Nanobody variants against a DUF5615 domain-containing protein

The target is a DUF5615 domain-containing protein.

Target sequence: MRFLVDAQLPPALARYLSSAGHQAEHVYDIGLAAASDRIIWNYAVSNHAAIFTKDEDFVSMVGTSADAPPIVWVRVGNIGKQALLTWIEPMMARIISEIEAGEKLIEIT

Starting nanobody sequence: QVQLVESGGGMVQPGGSLRLSCAASGFDFGYYAMAWVRRAPGKGPEWVSTIFAYSGVTYYADSVKGRFTISRDNAKNTLYLQMNSLKPEDTALYYCARITYVGPYWSVSNLGYWGQGTQVTVSS

Predicted starting complex, target first:
Amino acid sequence: MRFLVDAQLPPALARYLSSAGHQAEHVYDIGLAAASDRIIWNYAVSNHAAIFTKDEDFVSMVGTSADAPPIVWVRVGNIGKQALLTWIEPMMARIISEIEAGEKLIEIT
Amino acid sequence: QVQLVESGGGMVQPGGSLRLSCAASGFDFGYYAMAWVRRAPGKGPEWVSTIFAYSGVTYYADSVKGRFTISRDNAKNTLYLQMNSLKPEDTALYYCARITYVGPYWSVSNLGYWGQGTQVTVSS
């Protein structure tokens, strides 16, 4: 599966997704770290990527687009990258299953 | 190069116990989910159990749930399988494997890099 990780999440998440057998990029990898949410969205649509984000602006955009990419909305406060990976890792099967079922918003808490 | 070496197999009576070990080298063991897979005589490979790298969360095939316990010691680069209440249908060659894909379900398709296996035989 293809993933794009937004600037508010660490590059280590993209590295983890790649080690788990997915095609994953962080916005820093592709020069979009300062890009608008619309530019990041358009990149994800064009590349058939799901977006990992903490930003609820992407959540709002899902409701207004027929071809929205899947949005994985990470609703956790400020935690270190190791704690984030420990928390995300057991959720990956559910996240992937929901995306494959056609869900456009996957909220994880 | 990735190496996985299984040990601890043997012959045991029904209801008995065995503990399998897998020594890993050639990769950063603590960064990867790991699995046990088995191949019974005349059958294809069957996924048995998985343990995650960061969380330590475990999963089991229904056929072994409640009887088998997967564990890991990242300081020793070692994966374990404690097998209790063994049955004749648990007779198989048991392999240690590295997870190369995390998806919605567990099967042998998630696995890469297998060891040589260790034989477990359960008979009276």

However plausible they look, the structures and binding effects described here are computed predictions, not measurements.

1. When Phe52→Arg and Val57→Phe are introduced into the starting nanobody, predicted binding is greatly weakened. Both original CDR2 residues rest against the target's Pro90, and Phe52 also meets the target's Glu89. Arginine could in principle pair with that glutamate, but the candidate has no reliable bound pose. Either mutation, or both, could be responsible.

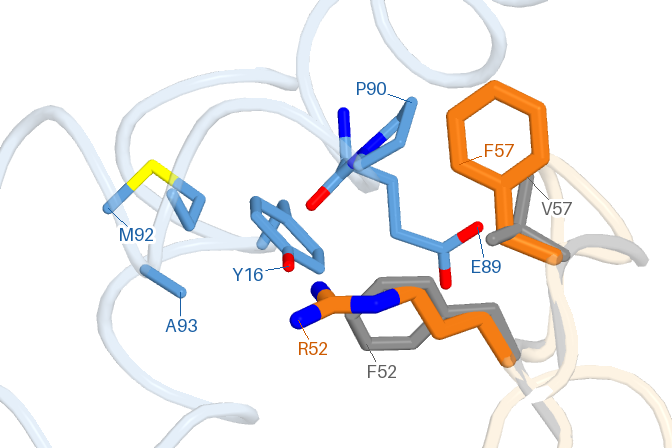
Phe52→Arg and Val57→Phe are laid onto the earlier design's pose, with old side chains gray, new ones orange, and target residues, including Glu89 and Pro90, blue. Only one of the repeated predictions is pictured each time, with dashes for its possible hydrogen bonds; only those that persist from model to model count as bonds in the text.

2. Once Thr100→Phe is in the sequence, affinity is expected to be much lower. This CDR3 threonine only grazes the target's Ser19, Ala20 and Gly21, yet with phenylalanine no dependable complex emerges. Such light contacts do not explain the loss, though a rigid ring might distort the loop.

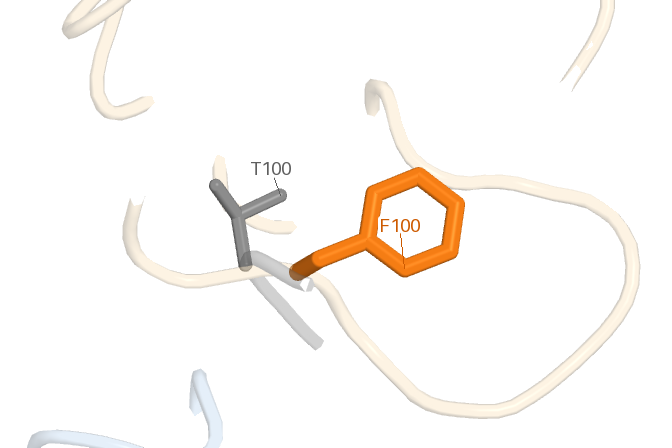
Thr100→Phe is shown with no target residue close enough to draw.

3. On the matter of Tyr101→Ser, modelled binding suffers badly. The CDR3 tyrosine lies against Gly21 and His22 in a target loop, whereas the serine candidate cannot be placed with confidence. Serine is probably too small to replace the ring's broad packing surface.

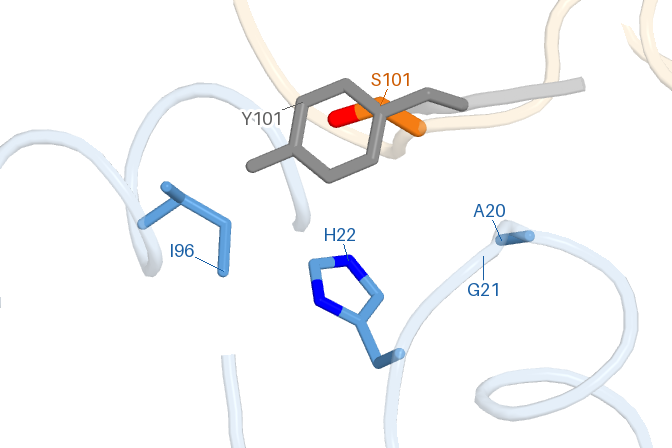
Tyr101→Ser appears beside the target's Ala20, Gly21, His22 and Ile96.

4. The bottom line on Gly56→Arg is far poorer predicted binding. The CDR2 glycine just brushes the target's Glu89, and arginine leaves the binding pose uncertain. Glycine allows backbone angles that other residues resist, so the cost may lie in the loop's shape.

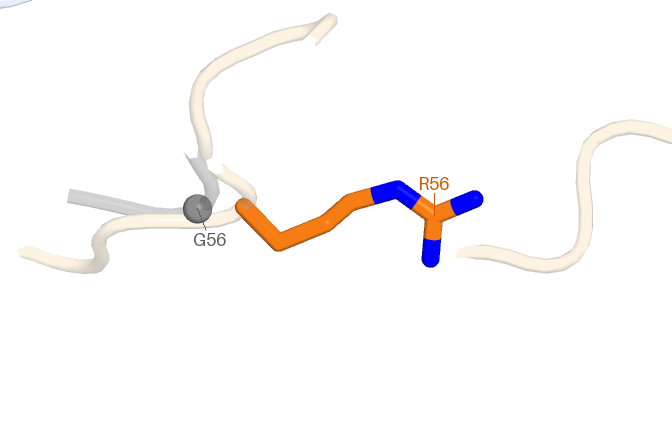
Gly56→Arg is shown without target residues, none being near enough to draw.

5. The Val102→Ser candidate is classed as strongly reducing predicted affinity. In CDR3, valine packs against the target's Ala20, shares a backbone-to-backbone hydrogen bond with it, and makes a backbone hydrogen bond to the target's His22. Serine yields no trustworthy pose despite having the same backbone atoms, suggesting that nonpolar packing helps hold those bonds in place.

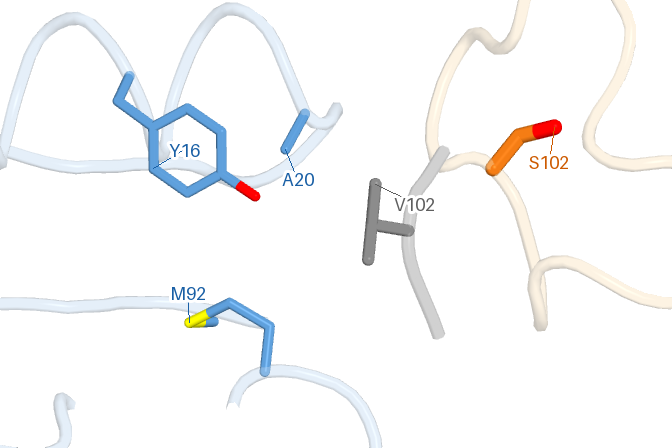
Val102→Ser is laid onto the earlier design's pose near the target's Tyr16, Ala20 and Met92.

6. When Gly103→Phe enters CDR3, computed binding weakens sharply. Glycine skims Ala93 and Ile96 on a target helix, and the new candidate finds no convincing placement. Although those neighbors are nonpolar, there may be no room for a ring.

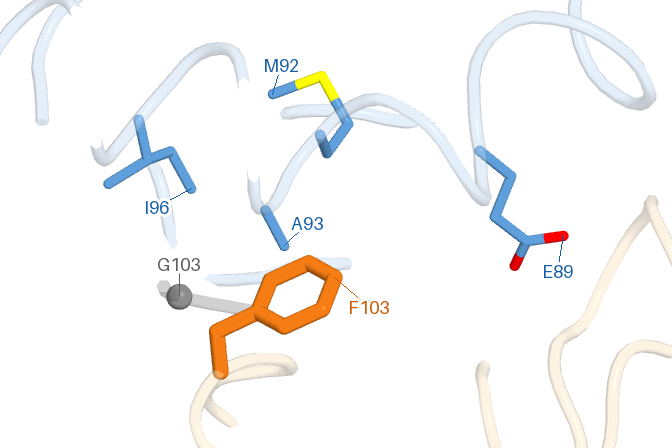
Gly103→Phe is drawn with the target's Glu89, Met92, Ala93 and Ile96.

7. Once Tyr54→Val is in place, affinity is predicted to be lower. The CDR2 tyrosine nestles among the target's helical residues Tyr16, Leu85, Thr86 and Glu89, with a backbone hydrogen bond to the last. Valine gives no reliable complex, plausibly because its short, branched side chain cannot span this patch.

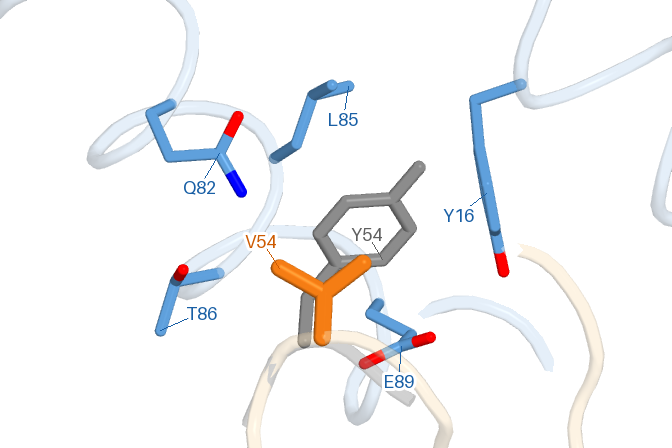
Tyr54→Val appears among the target's Tyr16, Gln82, Leu85, Thr86 and Glu89.

8. As for Pro104→Thr, predicted binding suffers. The CDR3 proline leans on the target's Ile96 and Ser97, and with threonine the pose becomes uncertain. Proline restricts the backbone, which may matter in this version of the loop.

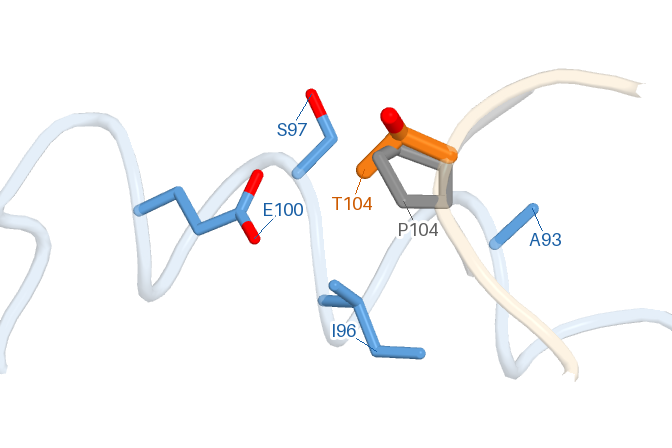
Pro104→Thr is shown beside the target's Ala93, Ile96, Ser97 and Glu100.

9. The net result of Tyr54→Phe with Tyr59→Pro is essentially unchanged predicted binding. Phe54 keeps the tyrosine's contacts, reaches the target's Gln82 and adds a backbone hydrogen bond to its Thr86, while the binder's Tyr31 engages target residues Arg15, Tyr16 and Ser19. However, the target's Pro90 loses both a faint contact with CDR2 position 59 and its packing with the binder's Phe52. Gains and losses may cancel, and the start remains the best design so far.

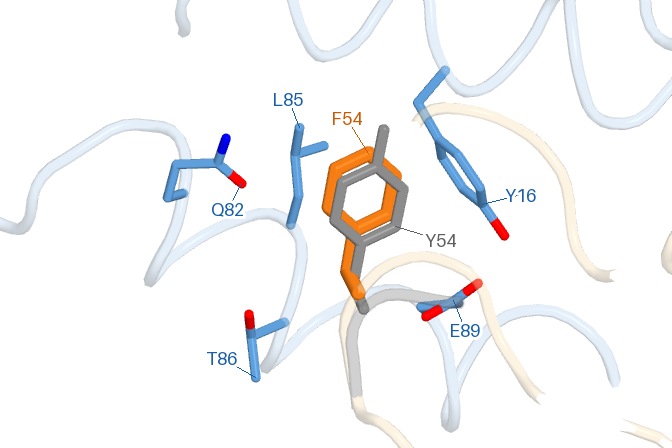
Tyr54→Phe is drawn with the target's Tyr16, Gln82, Leu85, Thr86 and Glu89.

10. The candidate combining Thr100→Val and Tyr101→Gly rates as strongly affinity-reducing in the prediction, with no dependable pose. Threonine made only glancing contact with target residues Ser19 to Gly21, while tyrosine covered the target's Gly21 and His22. Losing the ring is a plausible cause, given candidate 3, but valine's share cannot be separated.

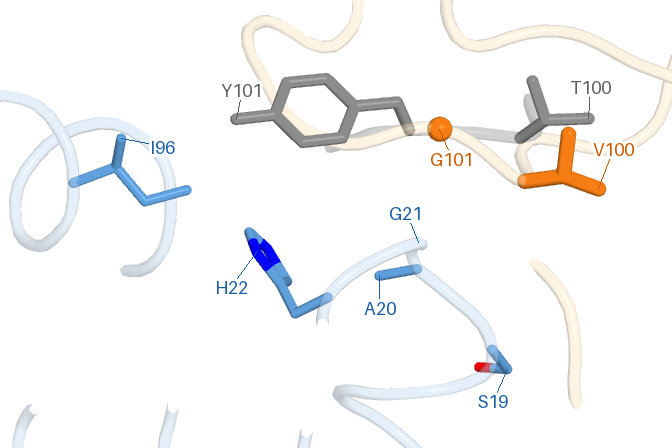
Thr100→Val and Tyr101→Gly appear near the target's Ser19, Ala20, Gly21 and His22.

11. When Tyr54→Phe is introduced alone, predicted binding improves. The ring still packs against the target's Tyr16, Leu85, Thr86 and Glu89, and backbone hydrogen bonding now includes Thr86 as well as Glu89. In CDR1, the binder's Asp28 gains a salt bridge to target Arg15, and the binder's Tyr31 settles against target Arg15 and Tyr16. Dropping the hydroxyl may let the ring sit more comfortably in a partly nonpolar patch. The comparison also suggests that Tyr59→Pro offset this benefit in candidate 9. Phe54 is carried forward.

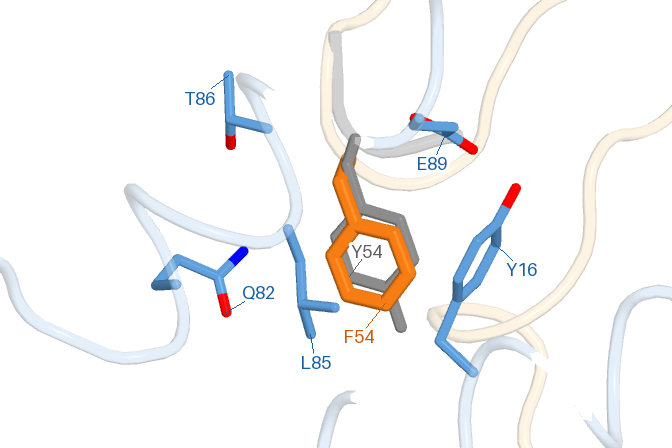
Tyr54→Phe is shown among the target's Tyr16, Gln82, Leu85, Thr86 and Glu89.

12. Once Tyr31→Trp is added, affinity is expected to be higher. Tryptophan preserves this CDR1 position's packing against the target's Arg15 and Tyr16 and its backbone hydrogen bond to target Ser19, while extending to the target's Ala12 and Leu85. The larger ring system probably buries more nonpolar surface across these helices. The best design so far now carries Trp31 and Phe54.

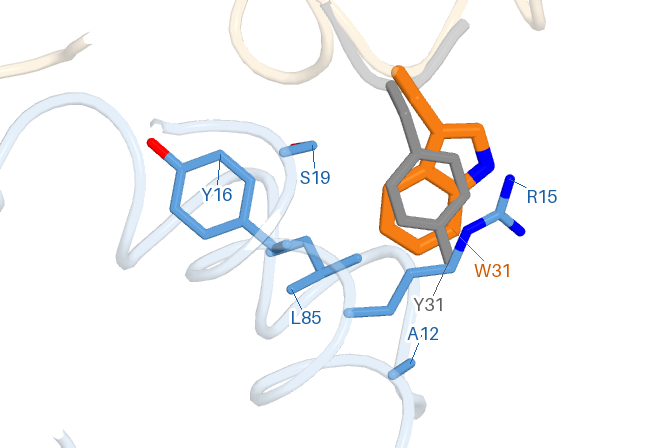
Tyr31→Trp appears with the target's Ala12, Arg15, Tyr16, Ser19 and Leu85.

13. In the case of Ser55→Glu, modelled binding suffers severely. The CDR2 serine fits against the target's Thr86 and Pro90 and makes both backbone and side-chain hydrogen bonds to its Glu89. The glutamate candidate has no credible pose. A likely reason is that a small hydrogen-bond donor has become a longer, negative side chain beside another negative charge.

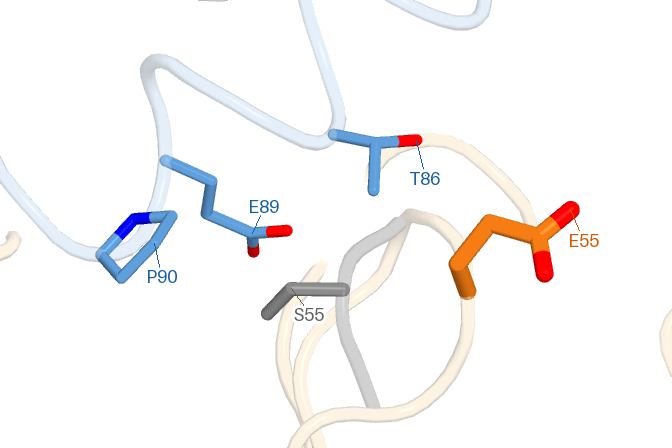
Ser55→Glu is drawn beside the target's Thr86, Glu89 and Pro90.

14. The upshot of Tyr32→Gln is poorer predicted binding. The CDR1 tyrosine presses against the target's Ser19, which glutamine scarcely reaches, and the binder's Trp31 loses its backbone hydrogen bond to that serine. The ring may therefore help position its neighbor as well as make its own contact.

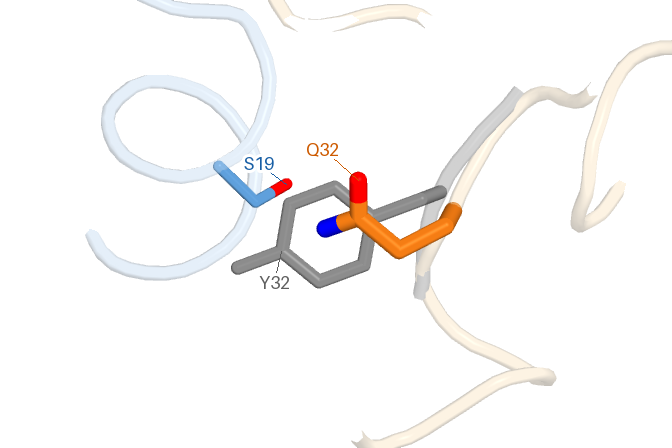
Tyr32→Gln is shown next to the target's Ser19.

15. Trp31→Asp falls among the mutations that greatly reduce computed affinity. Tryptophan's packing against the target's Ala12, Arg15, Tyr16 and Leu85 disappears, and its hydrogen bond to target Ser19 gives way to a faint touch. The salt bridge from binder Asp28 to target Arg15 also goes. Short, charged aspartate seems ill-suited to covering this surface, even with an arginine nearby.

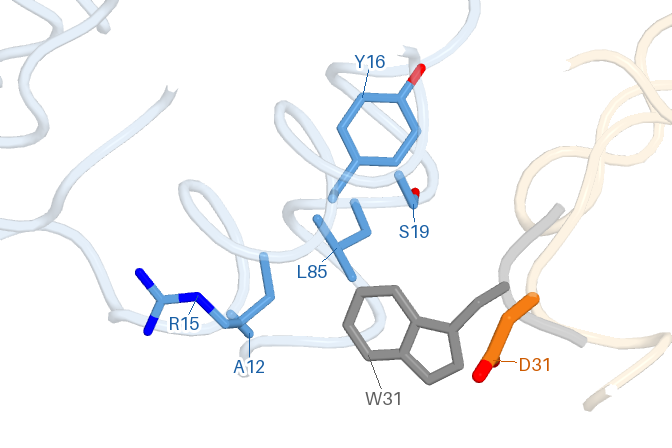
Trp31→Asp appears near the target's Ala12, Arg15, Tyr16, Ser19 and Leu85.

16. When Trp31→Ser is introduced into the best design so far, predicted binding is much weakened. Serine gives up tryptophan's packing and merely grazes the target's Ser19, and the binder's Asp28 again loses its salt bridge. Since serine is neutral, the missing ring explains this result and the previous one better than charge does.

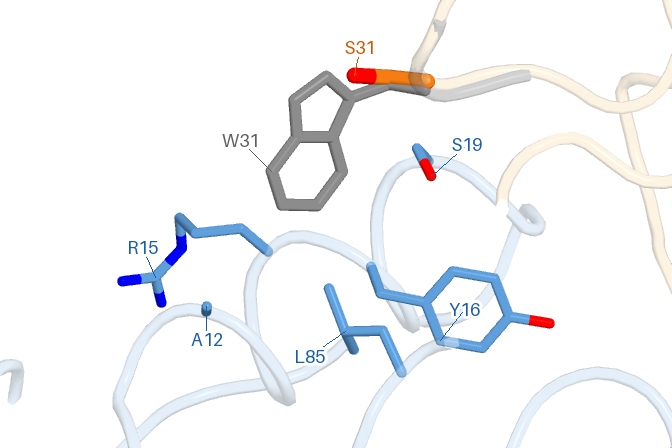
Trp31→Ser is drawn with the target's Ala12, Arg15, Tyr16, Ser19 and Leu85.

17. Once Trp31→Asp and Tyr32→His are both present, expected affinity is lower. Neither new residue holds steady contact with the target, so the aromatic packing around its Arg15, Tyr16 and Ser19 is lost, along with the salt bridge from binder Asp28. The contacts do not explain why the drop is milder than with Trp31→Asp alone.

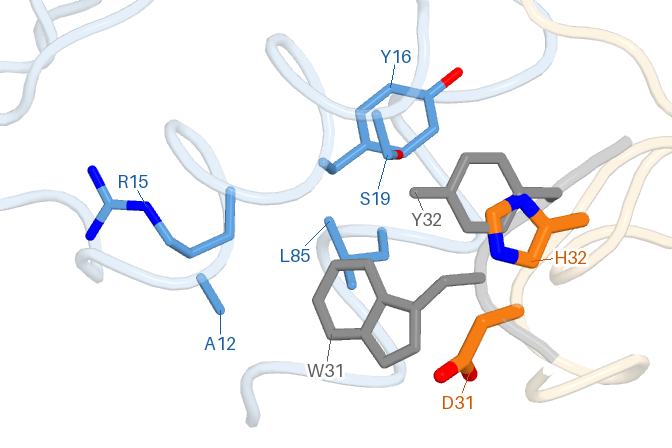
Trp31→Asp and Tyr32→His are shown near the target's Ala12, Arg15, Tyr16, Ser19 and Leu85.

18. On the matter of Thr100→Gln with Pro104→Thr, predicted binding improves. In the best design so far, Thr100 shares a backbone-to-backbone hydrogen bond with the target's Gly21, while Pro104 only skirts the target's Ala93, Ile96, Ser97 and Glu100. Gln100 trades that bond for light contact, but Thr104 packs against target Ile96 and Ser97. Pro104→Thr alone was unfavorable in candidate 8, so its effect may depend on Gln100 or the mutations already kept. Neither change can take sole credit, and both are carried forward.

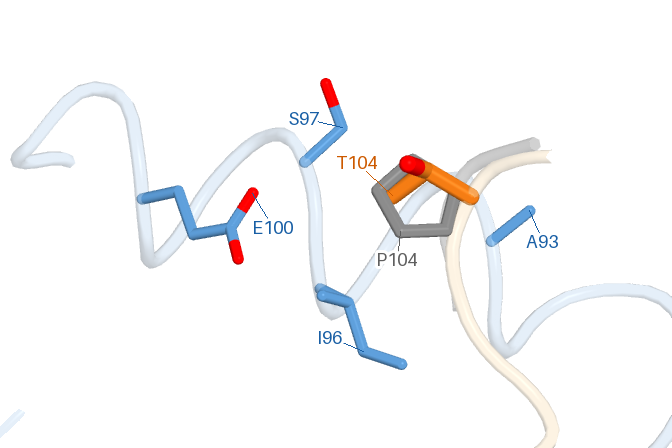
Pro104→Thr appears with the target's Ala93, Ile96, Ser97 and Glu100.

19. The bottom line on Trp31→Met is poorer modelled binding. Methionine keeps the packing against the target's Arg15 and the backbone hydrogen bond to its Ser19, but loses target Ala12, Tyr16 and Leu85. The salt bridge from binder Asp28 breaks too. A flexible nonpolar chain apparently replaces only part of a broad, flat ring, and Trp31 stays.

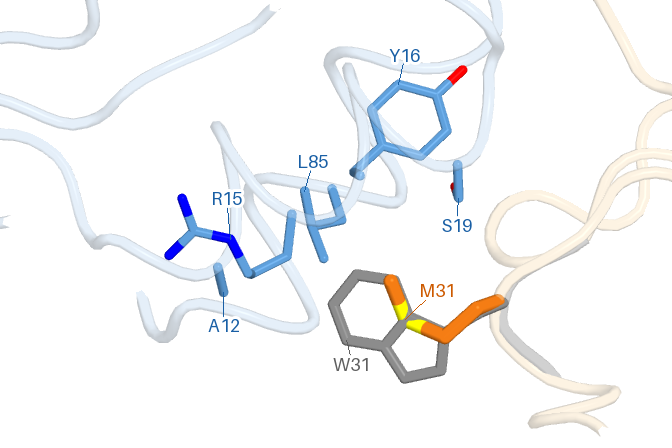
Trp31→Met is shown among the target's Ala12, Arg15, Tyr16, Ser19 and Leu85.

The best design overall is candidate 18, which carries Tyr31→Trp, Tyr54→Phe, Thr100→Gln and Pro104→Thr. Its predicted binding is far better than the start's, and its interface is modelled with confidence.

Final nanobody sequence: QVQLVESGGGMVQPGGSLRLSCAASGFDFGWYAMAWVRRAPGKGPEWVSTIFAFSGVTYYADSVKGRFTISRDNAKNTLYLQMNSLKPEDTALYYCARIQYVGTYWSVSNLGYWGQGTQVTVSS

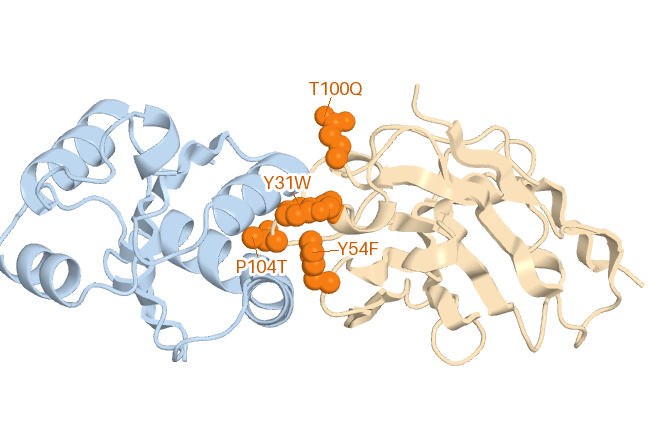
The whole final complex shows the target in pale blue and the binder in pale orange, with side chains that differ from the start as orange spheres.

For this target, the predictions favor aromatic side chains against the helical surface around its Tyr16 and Leu85: tryptophan at binder position 31 and phenylalanine at 54. Nearby, they favor binder Tyr32 against target Ser19, and the best design pairs binder Asp28 with target Arg15. Around the target's Glu89 and Pro90, they support a small hydrogen-bond donor at binder position 55, with nonpolar Phe52 and Val57 alongside. In CDR3, they favor Tyr101 and Val102 against target residues Ala20 to His22. Binder Thr104 meets target Ile96 and Ser97, but is favored only in the design that also has Gln100, Trp31 and Phe54.

On the binder, the predictions argue against removing the rings at 31, 32, 54 or 101, putting a negative charge at 55, making 102 small and polar, placing phenylalanine at 100, or swapping the glycines at 56 and 103 for bulky residues.